Reshaping a minibinder against a bacterial thioesterase

The target is a thioesterase from Gammaproteobacteria: MRSPLWRQIIDNYPLVDEIPTRFNDMDYNAHINNVAIYQLYDEARVRLNQVLYPKEQQLLSDMKVYIVDVHLTMLGEAFYPGNVQVATGFLKIGTSSFTYGQGMFQDGRCIGLAEAVAVYAIDRKPVPVPEDQRLWLEKHRIGDAGN

The starting design is a minibinder of 94 residues: MARLTKLGPGEYVIELRLRSKGGDEPQELVVEVSVEERDGEPPTVESIRIRPADPDALSFSDLRDYLTPARLQRVLALVFRDLGVDVDFDPDDD

The predicted pose of the binder on its target:
């Protein structure tokens, strides 16, 4: 299936992280390798999670958030040196889970998309997303122009 | 165990099943890699999906805990080295 164009527009995302590329992330073709691409999306999610569910709150609770499904779509190549922009917002917000929607950009080009499913759980049993976190997630949905 | 499916001219999906190394019971992780191959060029990765084999029987493990960058690198190397090779590898080989 073709990737949706609205996901490839950086201005549709509420959050953007500027992340420098590294020499050690290059492959034989002088492009940022797929493992590094995976890690860059993860870095952006970790940064966002520090805002959404800060470590101080995590230490006071038995509730944990698990990444249980990750999907990457490769649309173009990223190059070193320079930064990539990882744009992040939310696609779906369920009772106990939510779905990150991400796009990766460099020099105005969308080089890829990612989705990741997060589940809230206590003792490996799903629990509802806390109300304050749910409100934050709702505020940060990706703008999809009505689709 | 890798399984290769052809989707069309020069388009393949490689499915690898990995055992988790965390938790009380092992669970099976599926890595699906979609690959495109053009005349005279090396294969390129179009997509990577990482999911539990059976989401209904979930024992929640964070994917970052058992699909490390090193294991993902080994998975992708297997995809490119021999498409359709039936290779057992242990995710504990990090």
């Amino acid at each position: 299936m073709r990737s949706p164009l609205w996901r490839q527009i950086i201005d549709n995302y509420p959050l953007v992280d500027e992340i420098p590329t590294r020499f050690n992330d290059m492959d034989y073709n002088a492009h940022i390798n797929n493992v590094a691409i995976y890690q860059l999306y993860d870095e952006a999610r970790v940064r966002l999670n520090q805002v959404l569910y800060p470590k101080e709150q995590q230490l006071l609770s038995d509730m944990k958030v698990y990444i249980v499904d990750v999907h990457l779509t490769m649309l173009g190549e990223a190059f070193y040196p320079g930064n990539v922009q990882v744009a992040t917002g939310f696609l779906k917000i369920g009772t106990s889970s939510f779905t990150y929607g991400q796009g990766m950009f460099q020099d105005g080009r969308c080089i890829g998309l990612a989705e990741a499913v997060a589940v809230y759980a206590i003792d490996r049993k799903p629990v509802p997303v806390p109300e304050d976190q749910r409100l934050w997630l709702e505020k940060h949905r990706i703008g999809d122009a009505g689709n | 165990m890798a399984r290769l499916t052809k989707l069309g001219p020069g388009e393949y999906v490689i499915e690898l099943r990995l055992r988790s190394k965390g938790g009380d019971e092992p669970q099976e992780l599926v890595v699906e890699v979609s690959v495109e191959e053009r005349d005279g060029e090396p294969p390129t990765v179009e997509s990577i999906r990482i999911r539990p084999a059976d989401p209904d029987a979930l024992s929640f493990s964070d994917l970052r805990d058992y699909l490390t960058p090193a294991r993902l690198q080994r998975v992708l190397a297997l995809v490119f080295r021999d498409l359709g090779v039936d290779v057992d590898f242990d995710p504990d080989d990090d």

The binder's fourth strand pairs with a target strand, with Glu46, Ile48 and Ile50 making backbone hydrogen bonds to the target's Met74, Leu72 and Val70. In the loop that follows, binder Phe60 lies among target Tyr66, Val68, Val119, Arg124 and Pro126, and binder Leu63 bonds to the backbone of target Ile67. Binder Arg49 and Arg64 form salt bridges with target Asp69 and Asp42, while Pro69 and Leu72 of the binder's first helix rest against target Val35, Tyr38 and Gln39.

All structures and effects on binding here come from prediction, so they are plausible estimates rather than measurements. Each mutant is built on, and compared with, the best design so far, called the working design.

What happens when binder Ile50 and Ser59 both change to Glu? The modelled interaction gets weaker. Glu50 keeps the backbone bond to target Val70 and adds a hydrogen bond to target Tyr38, but it may be costly to bury a charge where a hydrocarbon sat. Residue 59 only grazes target Arg124 in either form. Neither replacement can be blamed alone.

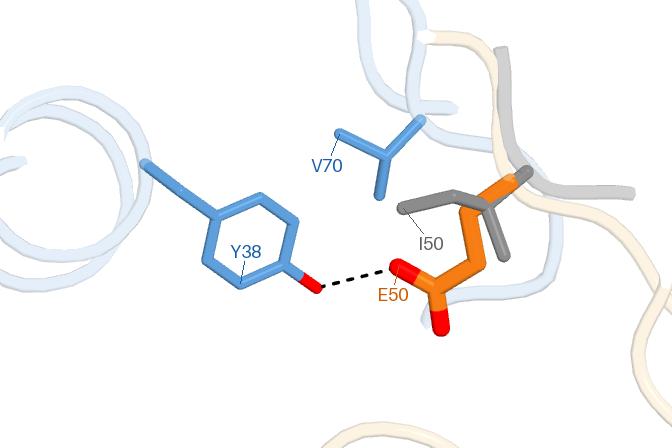
Ile50 to Glu beside target Tyr38 and Val70, with the old side chain gray, the new one orange and target residues blue. In every panel, a dashed line is a polar contact in that particular model; some don't hold up in repeat predictions, and the text doesn't count them.

What about Ile50 to Leu with Pro69 to Ala? The pair is predicted to be tolerated, without gain. Leu50 stays nonpolar and sits against target Tyr38 and Val70, while Ala69 trades target Gln39 for Val35. The binder's loop loses hydrogen bonds to target Arg124 and Ile67, and the working design stays as it is.

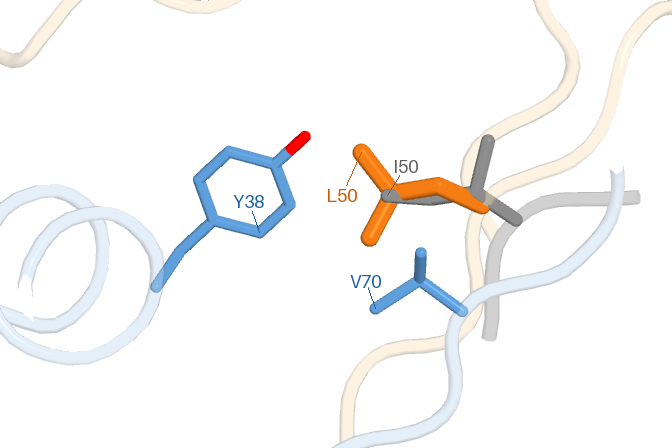
Ile50 to Leu, with target Tyr38 and Val70.

How does Ile48 to Met fare? The modelled interaction is about unchanged. The backbone bond to target Leu72 survives, but the packing against target Leu72 and Met74 goes, suggesting that this close fit is dispensable.

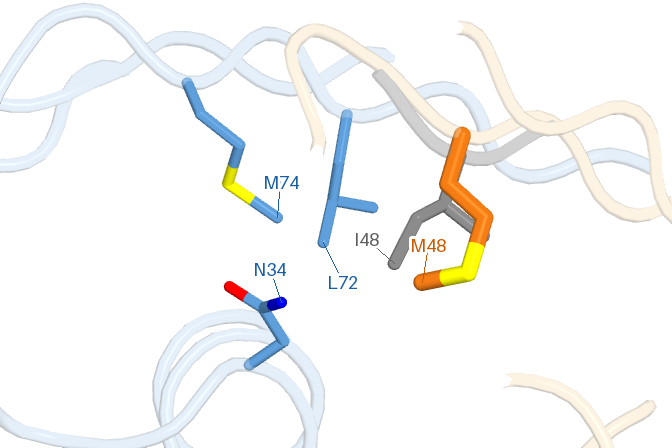
Ile48 to Met, with target Asn34, Leu72 and Met74.

What comes of Val45 to Ala with Ile48 to Lys? This is predicted to be severely damaging. No reliable bound arrangement emerges, so new contacts cannot be read. Val45 only brushes target Asn34 and Met74, whereas Ile48 lies against target Leu72 and Met74. A charge in that greasy spot is a plausible cause, though the Ala may contribute.

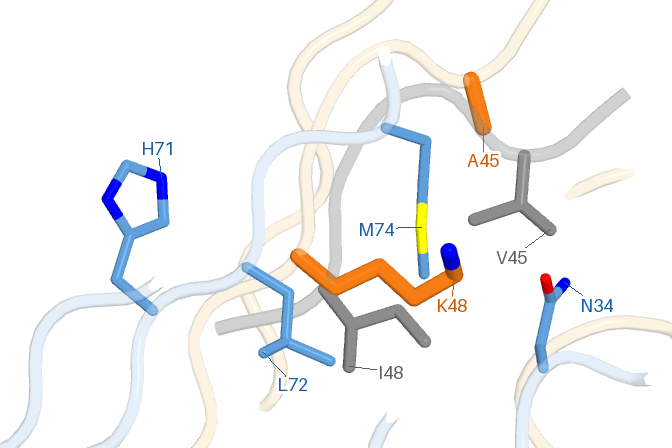
Ile48 to Lys and Val45 to Ala, with target Asn34, His71, Leu72 and Met74.

What do Ile48 to Leu and Ser61 to Gln do? The calculation shows no real preference. Leu48 keeps the backbone bond to target Leu72 and the packing on Met74, as befits a similar hydrocarbon. Gln61 gains a backbone-mediated bond to target Tyr38, while neighboring loop residues lose bonds to target Arg124 and Ile67.

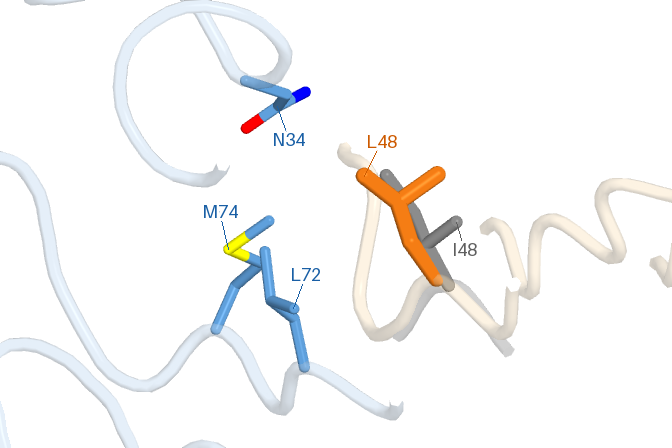
Ile48 to Leu, with target Asn34, Leu72 and Met74.

What follows from Ser59 to Ala with Arg64 to Ile? Both together are predicted to be tolerated, but are not kept. Ala59 loses a faint contact with target Arg124. Ile64 gives up the salt bridge to target Asp42 and instead nestles against Tyr38, Asp42 and Ile67, so nonpolar packing may compensate for the lost charge pair.

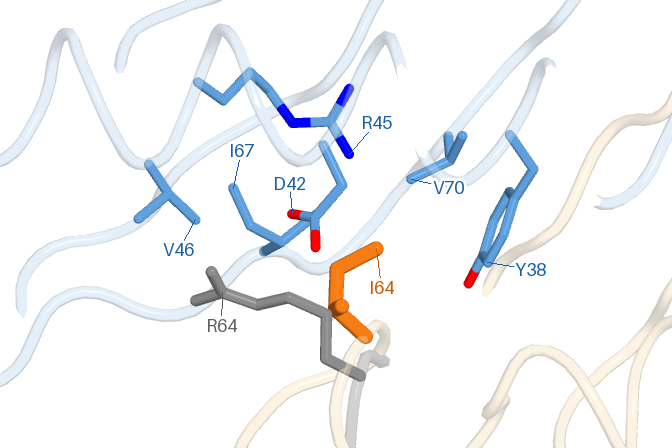
Arg64 to Ile, with target residues including Tyr38, Asp42 and Ile67.

How does the complex respond to Phe60 to Leu? The modelled interaction gets stronger, and this mutant becomes the working design. Leu60 lets go of target Val68 but retains Tyr66, Val119, Arg124 and Pro126, and bonds backbone to backbone with Arg124. Binder Arg64 shifts its packing from target Asp42 to Ile67. The smaller side chain may let the loop settle more comfortably into this largely nonpolar site.

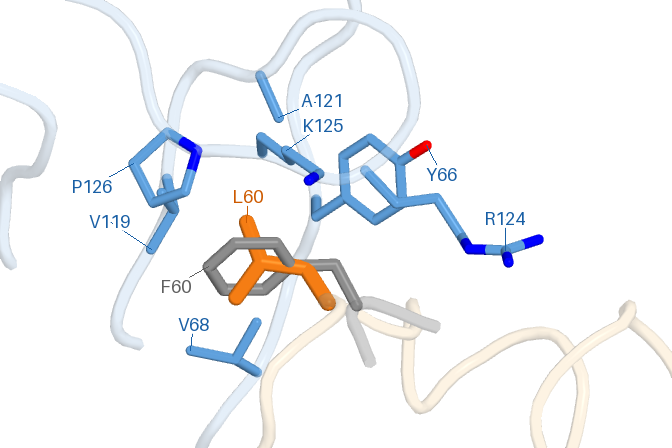
Phe60 to Leu, with target residues including Tyr66, Val68, Val119, Arg124 and Pro126.

What does Val45 to Ile do? It is predicted to be neutral. Like Val, Ile only skims target Asn34 and Met74, so the extra carbon seems to find little to grip.

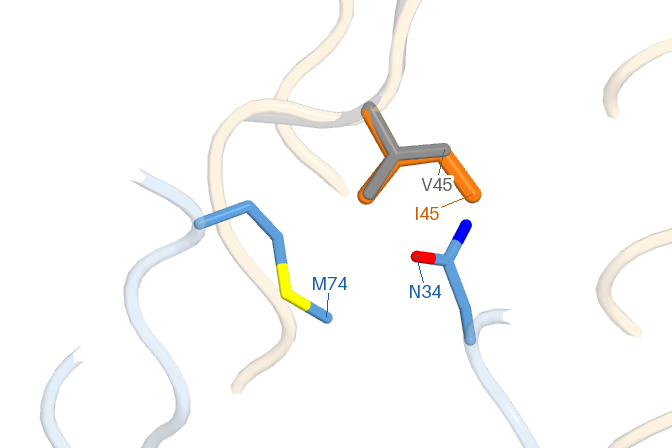
Val45 to Ile, with target Asn34 and Met74.

What results from Glu28 to Thr with Leu67 to Met? The pair is strongly favored by the calculation, and both replacements enter the working design. Binder residue 28 has no lasting target contact in either form. Leu67 hardly reaches target Tyr38, whereas Met67 makes a backbone-mediated hydrogen bond to it. Binder Val45 and Arg64 gain packing on target Asn34 and Asp42, while some contacts with target Met74, Ile67 and Val70 fade. These exchanges do not fully explain so large a gain, and neither replacement can take sole credit.

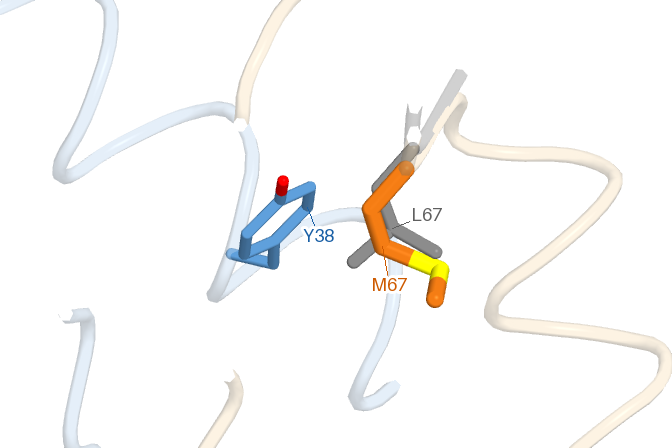
Leu67 to Met, with target Tyr38.

What about Arg49 to Lys with Leu60 to Met? The modelled interaction holds about steady. Lys49 still leans on target His71 but loses the salt bridge to Asp69. Met60 leaves target Tyr66 and Val119 to lie along Arg124, Lys125 and Pro126. Binder Asp62 regains its bond to the backbone of target Ile67, perhaps offsetting the losses.

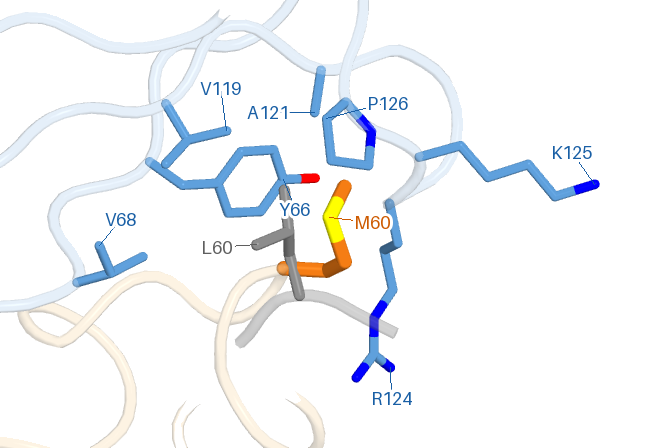
Leu60 to Met, with target residues including Tyr66, Val119, Arg124, Lys125 and Pro126.

How do Ser47 to Trp and Gln73 to Asn turn out? They are predicted to be tolerated, with no advantage. Ser47 lightly touches target His71, Leu72 and Thr73, and Trp47 lies against His71, so there is apparently room for a large ring. Binder residue 73 stays at the fringe of target Val35.

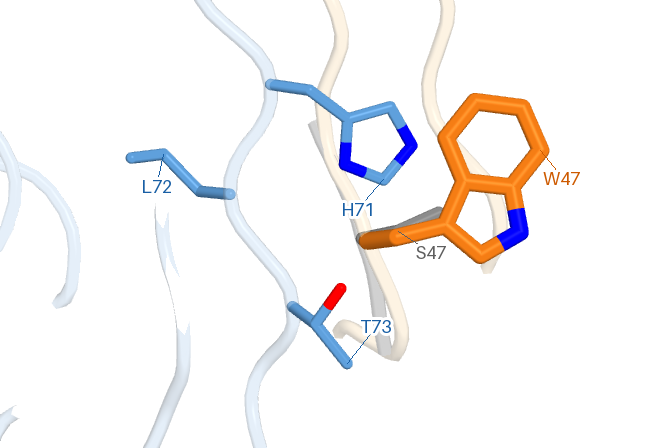
Ser47 to Trp, with target His71, Leu72 and Thr73.

What is the effect of Arg51 to Leu? The calculation neither favors nor disfavors it. Both side chains make only glancing contact with target Val68 and Asp69, so the positive charge here probably contributes little.

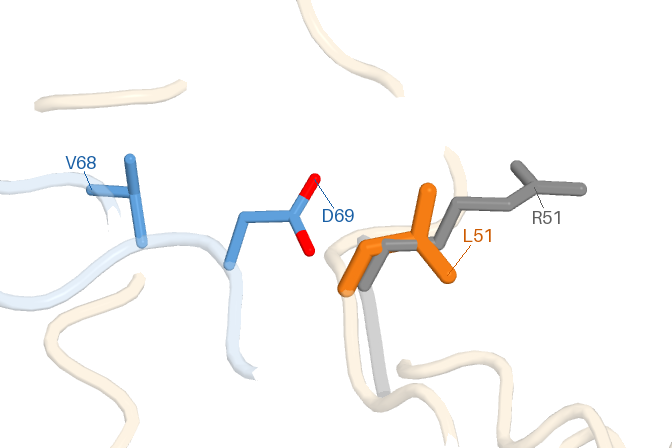
Arg51 to Leu, with target Val68 and Asp69.

What happens with Ser47 to Ile and Leu76 to Ser? The modelled interaction gets much weaker. Ile47 presses on target Leu72, binder Ile48 loses its packing there, and binder Glu46 loses its backbone bond to target Met74, which suggests that the strand has slipped. Ser76 also gives up a light touch on target Asn34 and Val35, and either replacement could be responsible.

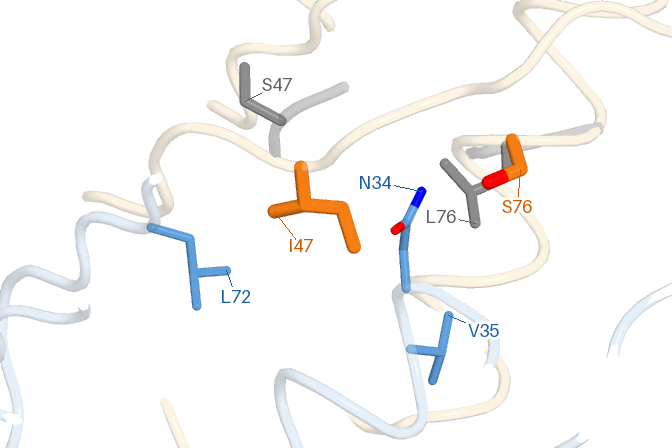
Ser47 to Ile and Leu76 to Ser, with target Asn34, Val35 and Leu72 and the old binder laid onto the new pose.

What comes of Val45 to Asn with Leu58 to Trp? The predicted effect is negligible. Asn45 swaps packing on target Asn34 for a hydrogen bond to it, a natural pairing for two amides. Trp58 just reaches target Val68, where Leu58 has no stable contact.

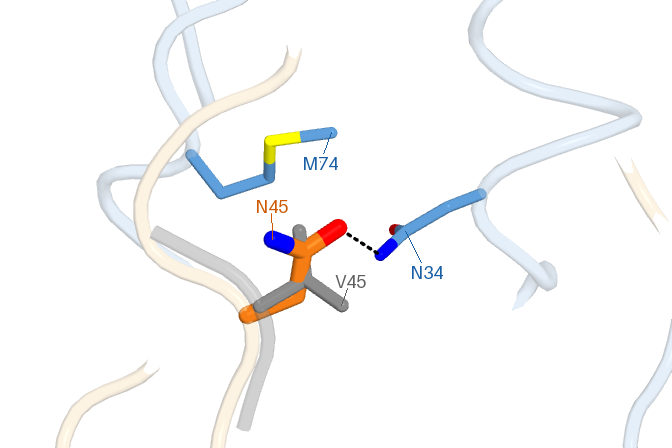
Val45 to Asn, with target Asn34 and Met74.

How does Ser47 to Val fare alone? It is strongly disfavored by the calculation. Val47 moves against target Asn34 and Leu72, and again binder Glu46 loses its backbone bond to Met74 and Ile48 its packing on target Leu72. Here position 47 alone is responsible. Since Trp is accepted, size is an unlikely cause. Val and Ile both branch next to the backbone, and may draw the strand into a poorer alignment.

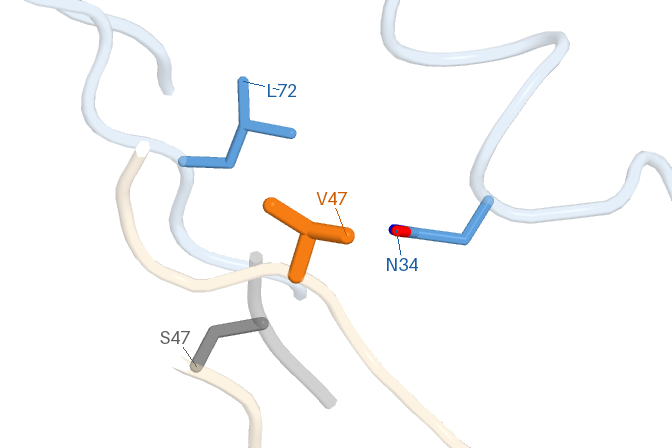
Ser47 to Val, with target Asn34 and Leu72 and the old binder laid onto the new pose.

What does Glu46 to Arg do? The charge reversal is predicted to be tolerated, without improvement. The bond to target Met74 uses the backbone, which Arg supplies just as Glu does.

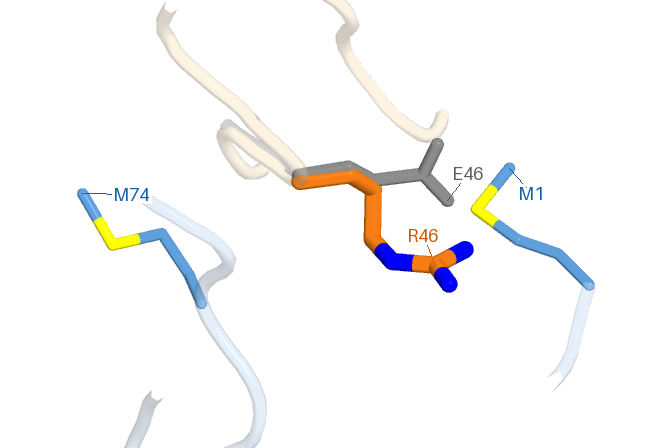
Glu46 to Arg, with target Met1 and Met74.

The best design overall carries Glu28 to Thr, Phe60 to Leu and Leu67 to Met. Its interface is confidently modelled, and it is predicted to bind much better than the starting design.

Its sequence is: MARLTKLGPGEYVIELRLRSKGGDEPQTLVVEVSVEERDGEPPTVESIRIRPADPDALSLSDLRDYMTPARLQRVLALVFRDLGVDVDFDPDDD

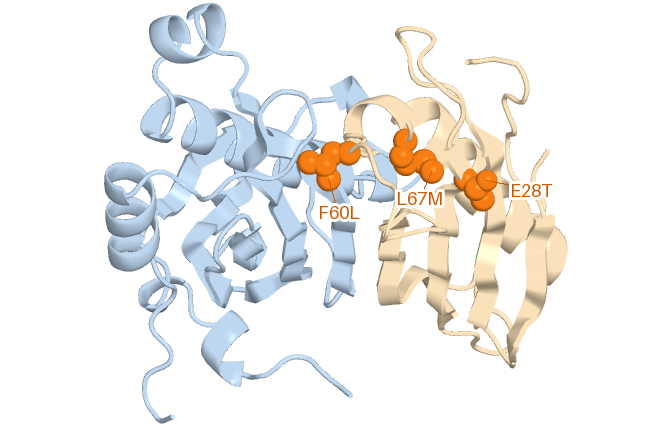
The final complex, with the target pale blue, the binder pale orange and side chains that differ from the start as orange spheres.

What does this target want from a binder? The predictions favor a strand whose residues 46, 48 and 50 pair with the backbone of target Met74, Leu72 and Val70. Binder positions 48 and 50 suit nonpolar side chains: Ile or Leu, or also Met at 48. Position 47 accepts Ser or Trp.

In the binder's loop, the calculation prefers Leu to Phe at 60, against target Tyr66, Val119, Arg124 and Pro126, and it favors Met67 near target Tyr38 together with Thr28. Binder Leu63 holds target Ile67, and the binder's helix covers target Val35 and Tyr38 with Leu72, though neither leucine is varied. The salt bridges from binder Arg49 and Arg64 appear replaceable, and positions 45, 46 and 51 allow some variety.

The predictions argue against Val and probably Ile at binder position 47, and against whatever disrupts the strand pairing. They also caution against Lys at 48 and Glu at 50, although each is seen only alongside another replacement.